A nanobody against an acidic face of a MafI family immunity protein

A surface rich in carboxylates is well solvated, and a binder that covers it must compensate for the water it displaces. This site on a MafI family immunity protein from Actinomycetes poses that problem on a largely helical face, where aspartates and glutamates lie among leucines and a tryptophan. The binder, a nanobody, has to accommodate charged and nonpolar groups side by side.

Target sequence, possibly one domain of the protein: MDSRQLHAAVLSLLAESPVTRDEVRADVQELVAAGEVELAFDTMCSWIFDDQLEIEHDHHVRLVALGEALGDTTSAPRLSELVRNHV

Starting nanobody: EVQLVESGGGVVQPGGSLRLSCAASGSTFSVYYSAWYRQAPGKQRELVALIHSSGRIYSADSVKGRFTISRVNAKDTVYLQMNSLRPEDTALYYCYMFATVRGRLKRYWGQGTLVTVSS

Modelled complex:
């Protein structure tokens, strides 16, 4: 994935995430705008984990895939315990 | 609880220099990153510079080569060295820290320090 695709992927996953606090969303968005995409991704995943926010299975799969593209193999996999057990 | 106190703002002529300081006080905490933001009247807040806990640095294009963020002894004190100041640098400057305190994520903002560059 190129840099623009990575920026867009982080922002898309943020928008679809259970992270609803405006100040947290702004932090992630500002980091992406600064080109700090890895830190933005880590920050987003860290808030999901710290606040124990449930995520859909498909959302988690996309987080794991994006982490692999960014070289971050820890932030998203630990969120597996937060995957909603439906269907 | 952690509090951030900025200092070092003031009035300076174009081409001058200022050094902003941000001291964290309160509980022991582990900082993920520290940053300086600024906001001029009627404008959106913008990220000026950031230092990651690893030491990696970001600076906005508008200040590259003029402003330098630094951290002393990996502690909770952060500086912004501002050189070759221009009238467009006039703004309220805010210190920001993203950290863990007792295993929980926290966001901390200072109250701001005013920088005025008079032409």
């Amino acid at each position: 994935m190129d840099s623009r695709q990575l920026h867009a992927a982080v922002l898309s996953l943020l928008a679809e995430s259970p992270v609803t606090r405006d100040e947290v969303r702004a932090d992630v968005q500002e980091l992406v705008a600064a080109g700090e995409v890895e830190l933005a991704f880590d920050t987003m995943c860290s808030w999901i984990f710290d606040d124990q926010l449930e995520i859909e299975h498909d959302h988690h799969v996309r987080l794991v895939a994006l982490g692999e593209a960014l070289g971050d193999t820890t932030s998203a996999p630990r969120l597996s315990e937060l995957v909603r057990n439906h269907v | 609880e952690v509090q951030l106190v900025e200092s070092g703002g003031g009035v300076v002529q174009p081409g001058g220099s200022l050094r902003l300081s941000c001291a964290a006080s309160g509980s022991t905490f582990s900082v993920y990153y520290s940053a300086w933001y600024r906001q001029a009247p009627g404008k959106q807040r913008e990220l000026v510079a950031l230092i990651h806990s690893s030491g990696r640095i970001y600076s906005a294009d508008s200040v590259k080569g003029r402003f330098t963020i630094s951290r002393v002894n990996a502690k909770d004190t952060v500086y912004l060295q501002m050189n070759s100041l221009r009238p467009e640098d006039t703004a309220l400057y805010y210190c920001y820290m993203f950290a863990t305190v007792r295993g929980r994520l926290k966001r901390y903002w200072g109250q701001g320090t005013l920088v005025t560059v008079s032409s």

Residues are numbered sequentially along each chain, without an antibody numbering scheme. All structures and binding effects here are computed, and would need confirming by experiment. Each mutant is made from the best design so far, the incumbent, and compared with it.

The first mutant, H52W/Y58M, changes two CDR2 residues. His52 rests on the target's Leu39, and Tyr58 on the target's Ala34 and Glu36. The pair is predicted to impair binding severely. No reliable bound structure emerges. The indole may be too bulky, or methionine a poor substitute for a flat ring, but the two effects cannot be separated.

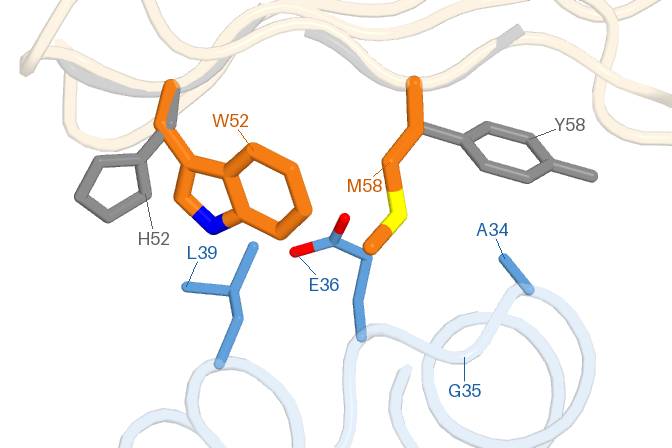
H52W/Y58M laid onto the incumbent's pose near target Ala34, Glu36 and Leu39, with old side chains gray, new ones orange and target residues blue. The close-ups each come from a single predicted structure, whose polar contacts are dashed; the text counts only contacts that most of the models share.

Y33M replaces a CDR1 tyrosine that lies against the target's Leu31 and Leu39. Should it be made, recognition is expected to deteriorate sharply. The mutant cannot be placed on the target with confidence. Methionine is nonpolar too, so the leucines probably call for more than hydrophobicity alone.

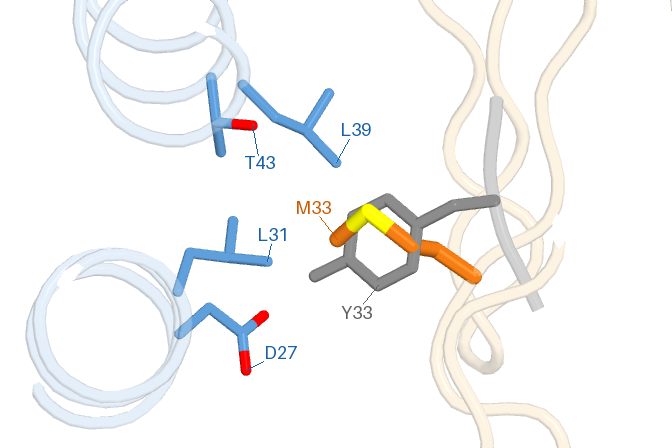
Y33M beside target Asp27, Leu31, Leu39 and Thr43.

R107W alters CDR3, where Arg107 forms a salt bridge with the target's Asp27 and leans on its Glu23 and Trp47. Set against the target, this mutant shows a large computed loss in affinity. Its binding geometry is uncertain. An indole offers packing surface but no charge, which suggests that the ion pair matters.

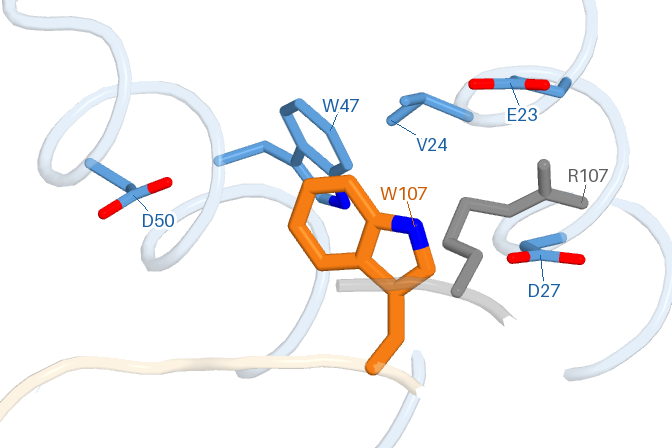
R107W among target Glu23, Val24, Asp27, Trp47 and Asp50.

F98L removes a CDR3 ring that touches the target's Thr43 and Trp47. Predicted affinity stays about the same, and the incumbent is kept. Leu98 still meets Trp47 but no longer Thr43, so the tryptophan may be the more important partner.

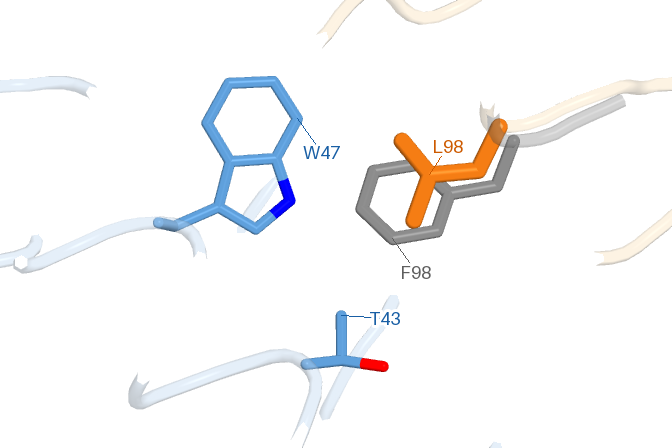
F98L with target Thr43 and Trp47.

I57T changes a CDR2 residue that has no steady contact with the target. If tested, it should come out ahead of the incumbent, according to the prediction. Thr57 only grazes the target's Glu36. Elsewhere, the binder's Tyr32 gains a hydrogen bond to target Ser46, while its Tyr58 loses contact with Glu36. The benefit may therefore be indirect, through a small shift in how the loops sit. I57T is carried forward.

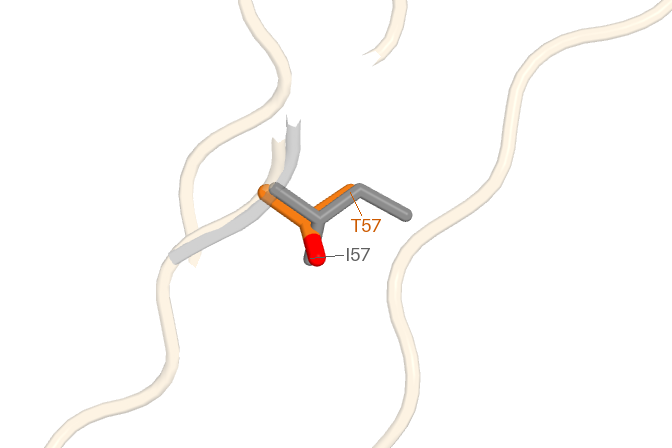
I57T, with no target residue close enough to be drawn.

Y33R puts a charged side chain in place of the ring covering the target's Leu31 and Leu39. With this replacement, modelled binding goes down steeply. No convincing complex is found. Although the site is acidic overall, this patch is nonpolar and probably offers little compensation for desolvating a guanidinium group.

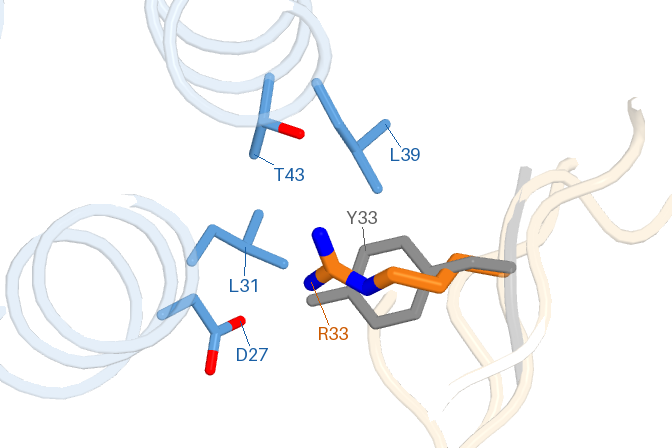
Y33R laid onto the incumbent's pose, with target Asp27, Leu31, Leu39 and Thr43.

Y58L exchanges the CDR2 tyrosine, now resting only on the target's Ala34, for a branched aliphatic residue. The mutant deserves attention because it is predicted to weaken binding greatly. It has no well-defined pose. Leucine may lack the reach or the broad face needed to cover so small a partner.

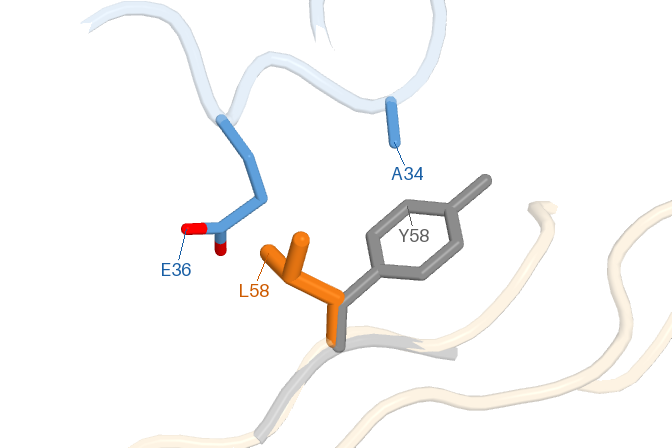
Y58L laid onto the incumbent's pose, beside target Ala34 and Glu36.

Y96P acts at the base of CDR3, where Tyr96 forms a hydrogen bond with the target's Asp27. Should proline be introduced, predicted recognition deteriorates badly. The bound arrangement is unresolved. Proline removes the hydroxyl and also constrains the backbone, and either could be responsible.

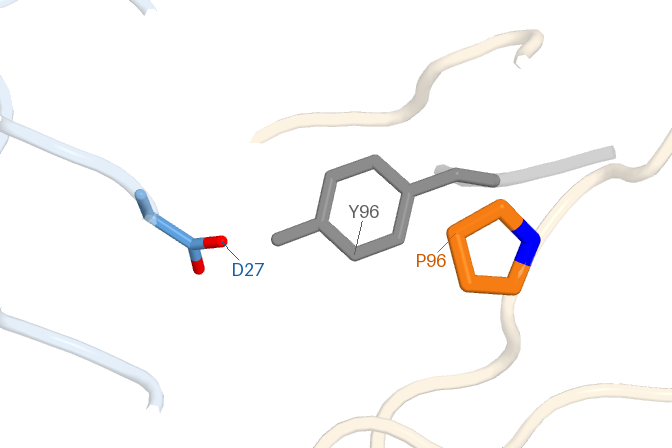
Y96P and target Asp27.

Y33F/F98W changes two binder rings, Tyr33 on the target's Leu31 and Leu39, and Phe98 on its Thr43 and Trp47. The computed result is a large loss in affinity. Both positions remain aromatic, yet no dependable pose is obtained. The missing hydroxyl, the added bulk or both may be at fault.

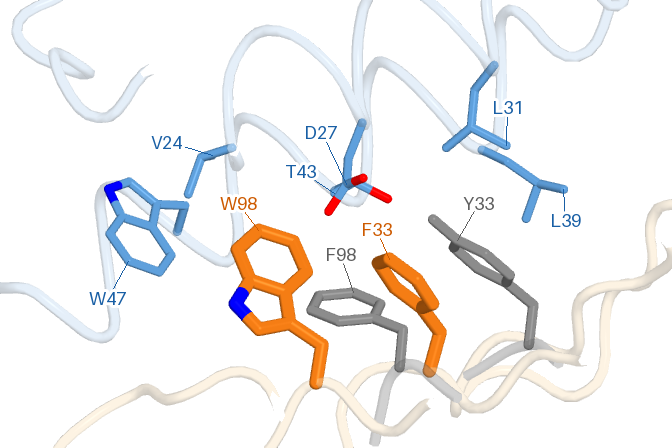
Y33F/F98W with target Val24, Asp27, Leu31, Leu39, Thr43 and Trp47.

L50I swaps a CDR2 leucine, packed against the target's Leu39, for its isomer. Predicted affinity goes down. Ile50 brushes the target's Leu31, Glu36 and Leu39 without settling on any of them. Moving the branch toward the backbone appears to trade one snug contact for glancing ones.

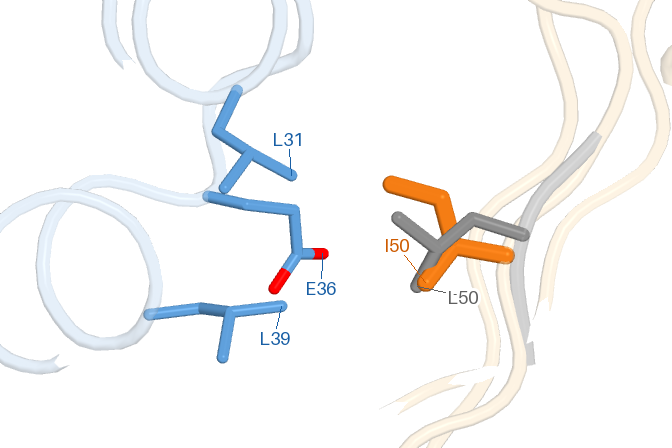
L50I near target Leu31, Glu36 and Leu39.

Y96S keeps a hydroxyl at the binder position that hydrogen-bonds to the target's Asp27, but on a much shorter side chain. If tested, it is expected to finish far behind the incumbent. The complex cannot be modelled reliably. Serine probably cannot reach the carboxylate, and it would leave the ring's space empty.

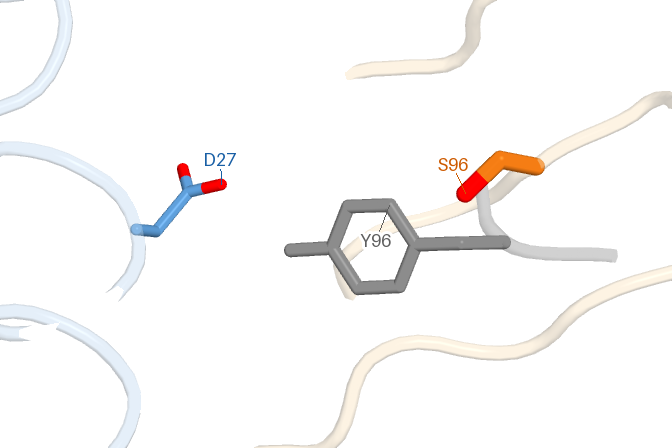
Y96S and target Asp27.

Y96M gives the same position a long, flexible side chain in place of the phenol that meets target Asp27. If this replacement is made, computed binding falls a long way. Again there is no trustworthy pose. Methionine restores some volume but has no side-chain donor, so filling space seems insufficient.

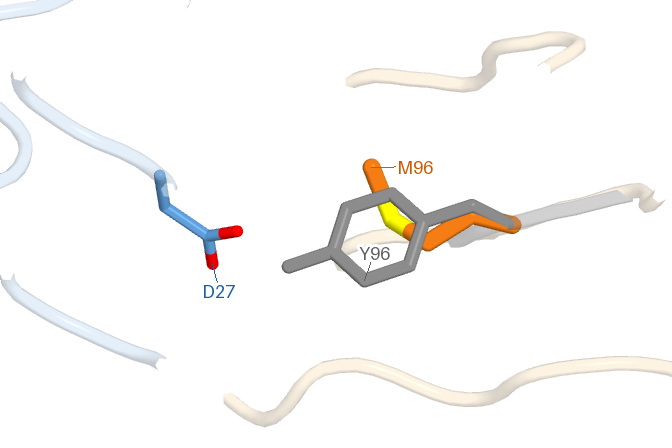
Y96M laid onto the incumbent's pose, next to target Asp27.

Y32R replaces the CDR1 tyrosine that hydrogen-bonds to the target's Ser46. It is worth a look, because it improves predicted binding. Arg32 keeps the bond to Ser46 and adds a salt bridge with the target's Asp42. The likely advantage is that a guanidinium group, with its several donors, can serve the existing partner while pairing with a nearby acid. Y32R joins I57T in the incumbent.

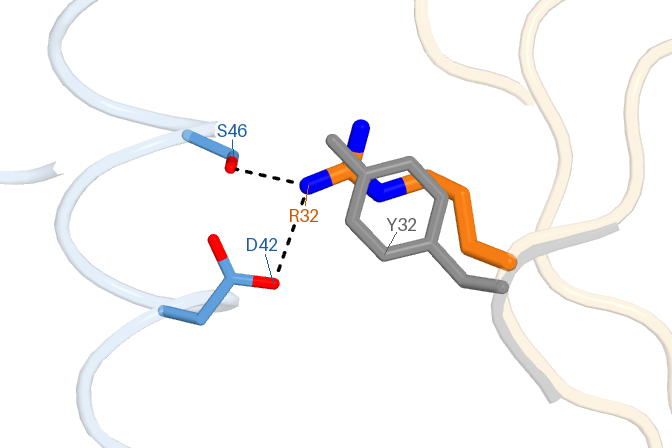
Y32R with target Asp42 and Ser46.

Y96K offers the target's Asp27 an amine in place of the binder's tyrosine hydroxyl. Should it be made, recognition is predicted to deteriorate severely. Lys96 does form a salt bridge with Asp27, but the binder's Arg107 loses its packing against target Trp47. Since Arg107 already pairs with Asp27, a second cation may disturb it, and the lost ring may also matter. A new salt bridge need not be a net gain.

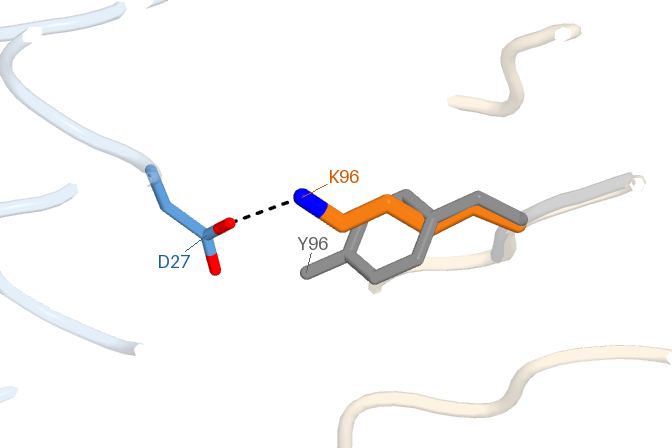
Y96K and target Asp27.

R104G removes a CDR3 side chain that, in the incumbent, lies along the target's Asp50 and forms a salt bridge with it. Assessed against the target, the mutant shows a loss in predicted affinity. Gly104 scarcely reaches Asp50. The missing ion pair and packing are the probable cause, perhaps along with a more flexible loop.

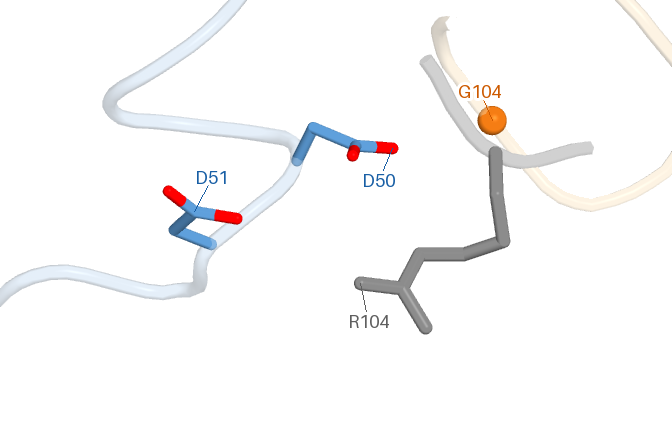
R104G beside target Asp50 and Asp51.

R104I replaces the same arginine, the partner of target Asp50, with a branched hydrocarbon. Predicted affinity drops steeply, and no clear binding mode remains. Glycine also lacks the charge and costs less, so isoleucine presumably adds a penalty of its own, by straining the loop or by shielding a carboxylate from water.

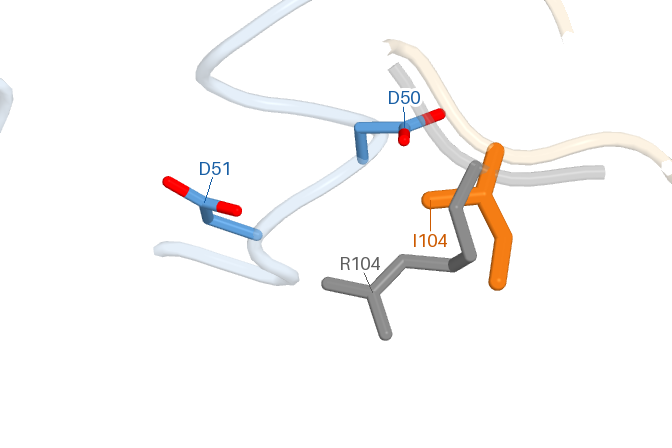
R104I beside target Asp50 and Asp51.

F98I returns to the binder ring that contacts the target's Thr43 and Trp47. If tested, this mutant is predicted to trail the incumbent by a wide margin. Its position on the target is uncertain. Leucine is tolerated here in the starting design, so the trouble is more likely isoleucine's branching near the backbone than the loss of aromaticity.

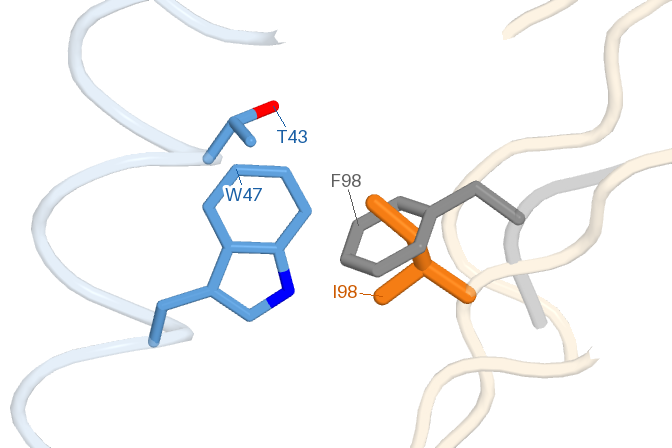
F98I with target Thr43 and Trp47.

S54D/A99V changes Ser54 in CDR2 and Ala99 in CDR3, neither of which touches the target consistently. With both replacements made, modelled binding goes up. The new residues make no steady contact either, but the binder's His52 now packs against target Glu36, while its Arg56 loses a salt bridge to that glutamate. These contacts do not explain the gain, and neither replacement can be credited alone. Both are carried forward.

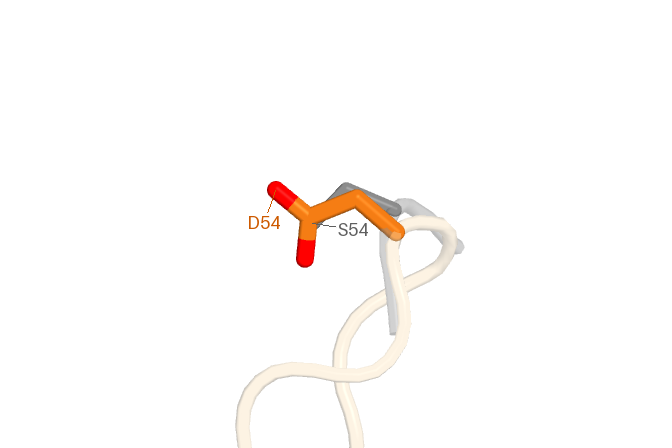
S54D, with no target residue near enough to be drawn.

Y58W/F98N enlarges the binder's Tyr58, which by now touches both Ala34 and Glu36 of the target again, and puts an amide in place of Phe98, which lies on target Thr43 and Trp47. The combination impairs predicted binding. Trp58 rests on Ala34 and hydrogen-bonds to its backbone but leaves Glu36, and Asn98 only skims the target's Asp27 and Trp47. The binder's Arg32 also shifts its hydrogen bond from target Ser46 to Thr43. Weaker packing on Trp47 plausibly outweighs the new backbone bond, although neither replacement is isolated.

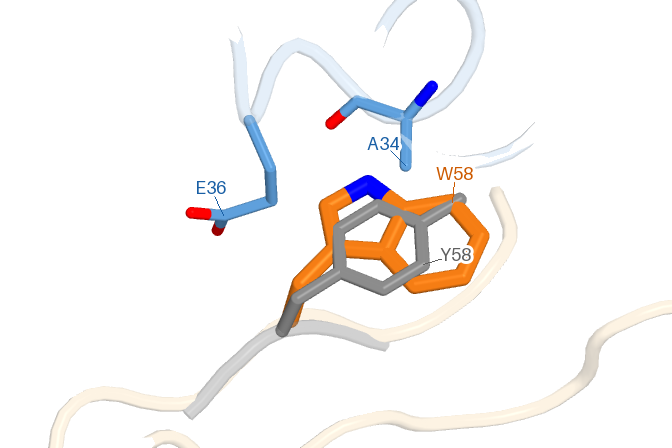
Y58W with target Ala34 and Glu36.

The best design overall is Y32R/S54D/I57T/A99V. It is predicted to bind far better than the starting nanobody, and its interface is modelled with confidence.

Final nanobody: EVQLVESGGGVVQPGGSLRLSCAASGSTFSVRYSAWYRQAPGKQRELVALIHSDGRTYSADSVKGRFTISRVNAKDTVYLQMNSLRPEDTALYYCYMFVTVRGRLKRYWGQGTLVTVSS

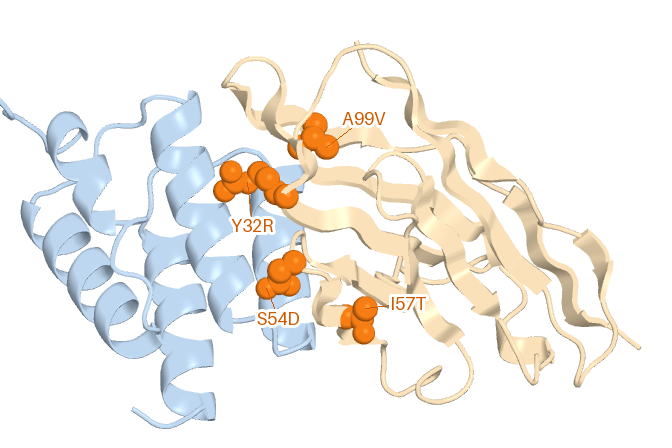
The whole final complex, with the target pale blue, the binder pale orange and the side chains that differ from the start as orange spheres.

The predictions favor a binder that covers this target's nonpolar patches with closely fitting side chains. The binder's Tyr33 lies on target Leu31 and Leu39, and its Leu50 and His52 also meet Leu39. Binder Tyr58 covers target Ala34 and Glu36. The target's Trp47 is packed by the binder's Phe98, Leu105 and Arg107. Among the residues tried, tyrosine is preferred at binder positions 33 and 58, leucine at 50, and phenylalanine or leucine at 98.

Around these patches, the predictions favor cations and hydrogen-bond donors that reach particular acids. The binder's Arg32, Arg104 and Arg107 pair with target Asp42, Asp50 and Asp27, respectively. Binder Tyr96 also donates to Asp27, and every alternative tried there fares far worse. In the final model, framework Tyr37 and Arg45 engage target Glu30, and the backbone of binder Leu105 bonds to Asp50, though these positions are untested. The binder's His52 adds a hydrogen bond to target Glu36.

The changes to avoid, on these predictions, are isoleucine at binder positions 50, 98 and 104, uncharged replacements for Arg104 or Arg107, and positive charge in place of Tyr33 or Tyr96, however acidic the target looks. The computed gains come from leaving those side chains in place, adding a charge where it preserves an existing hydrogen bond, and varying loop residues just outside the contact surface.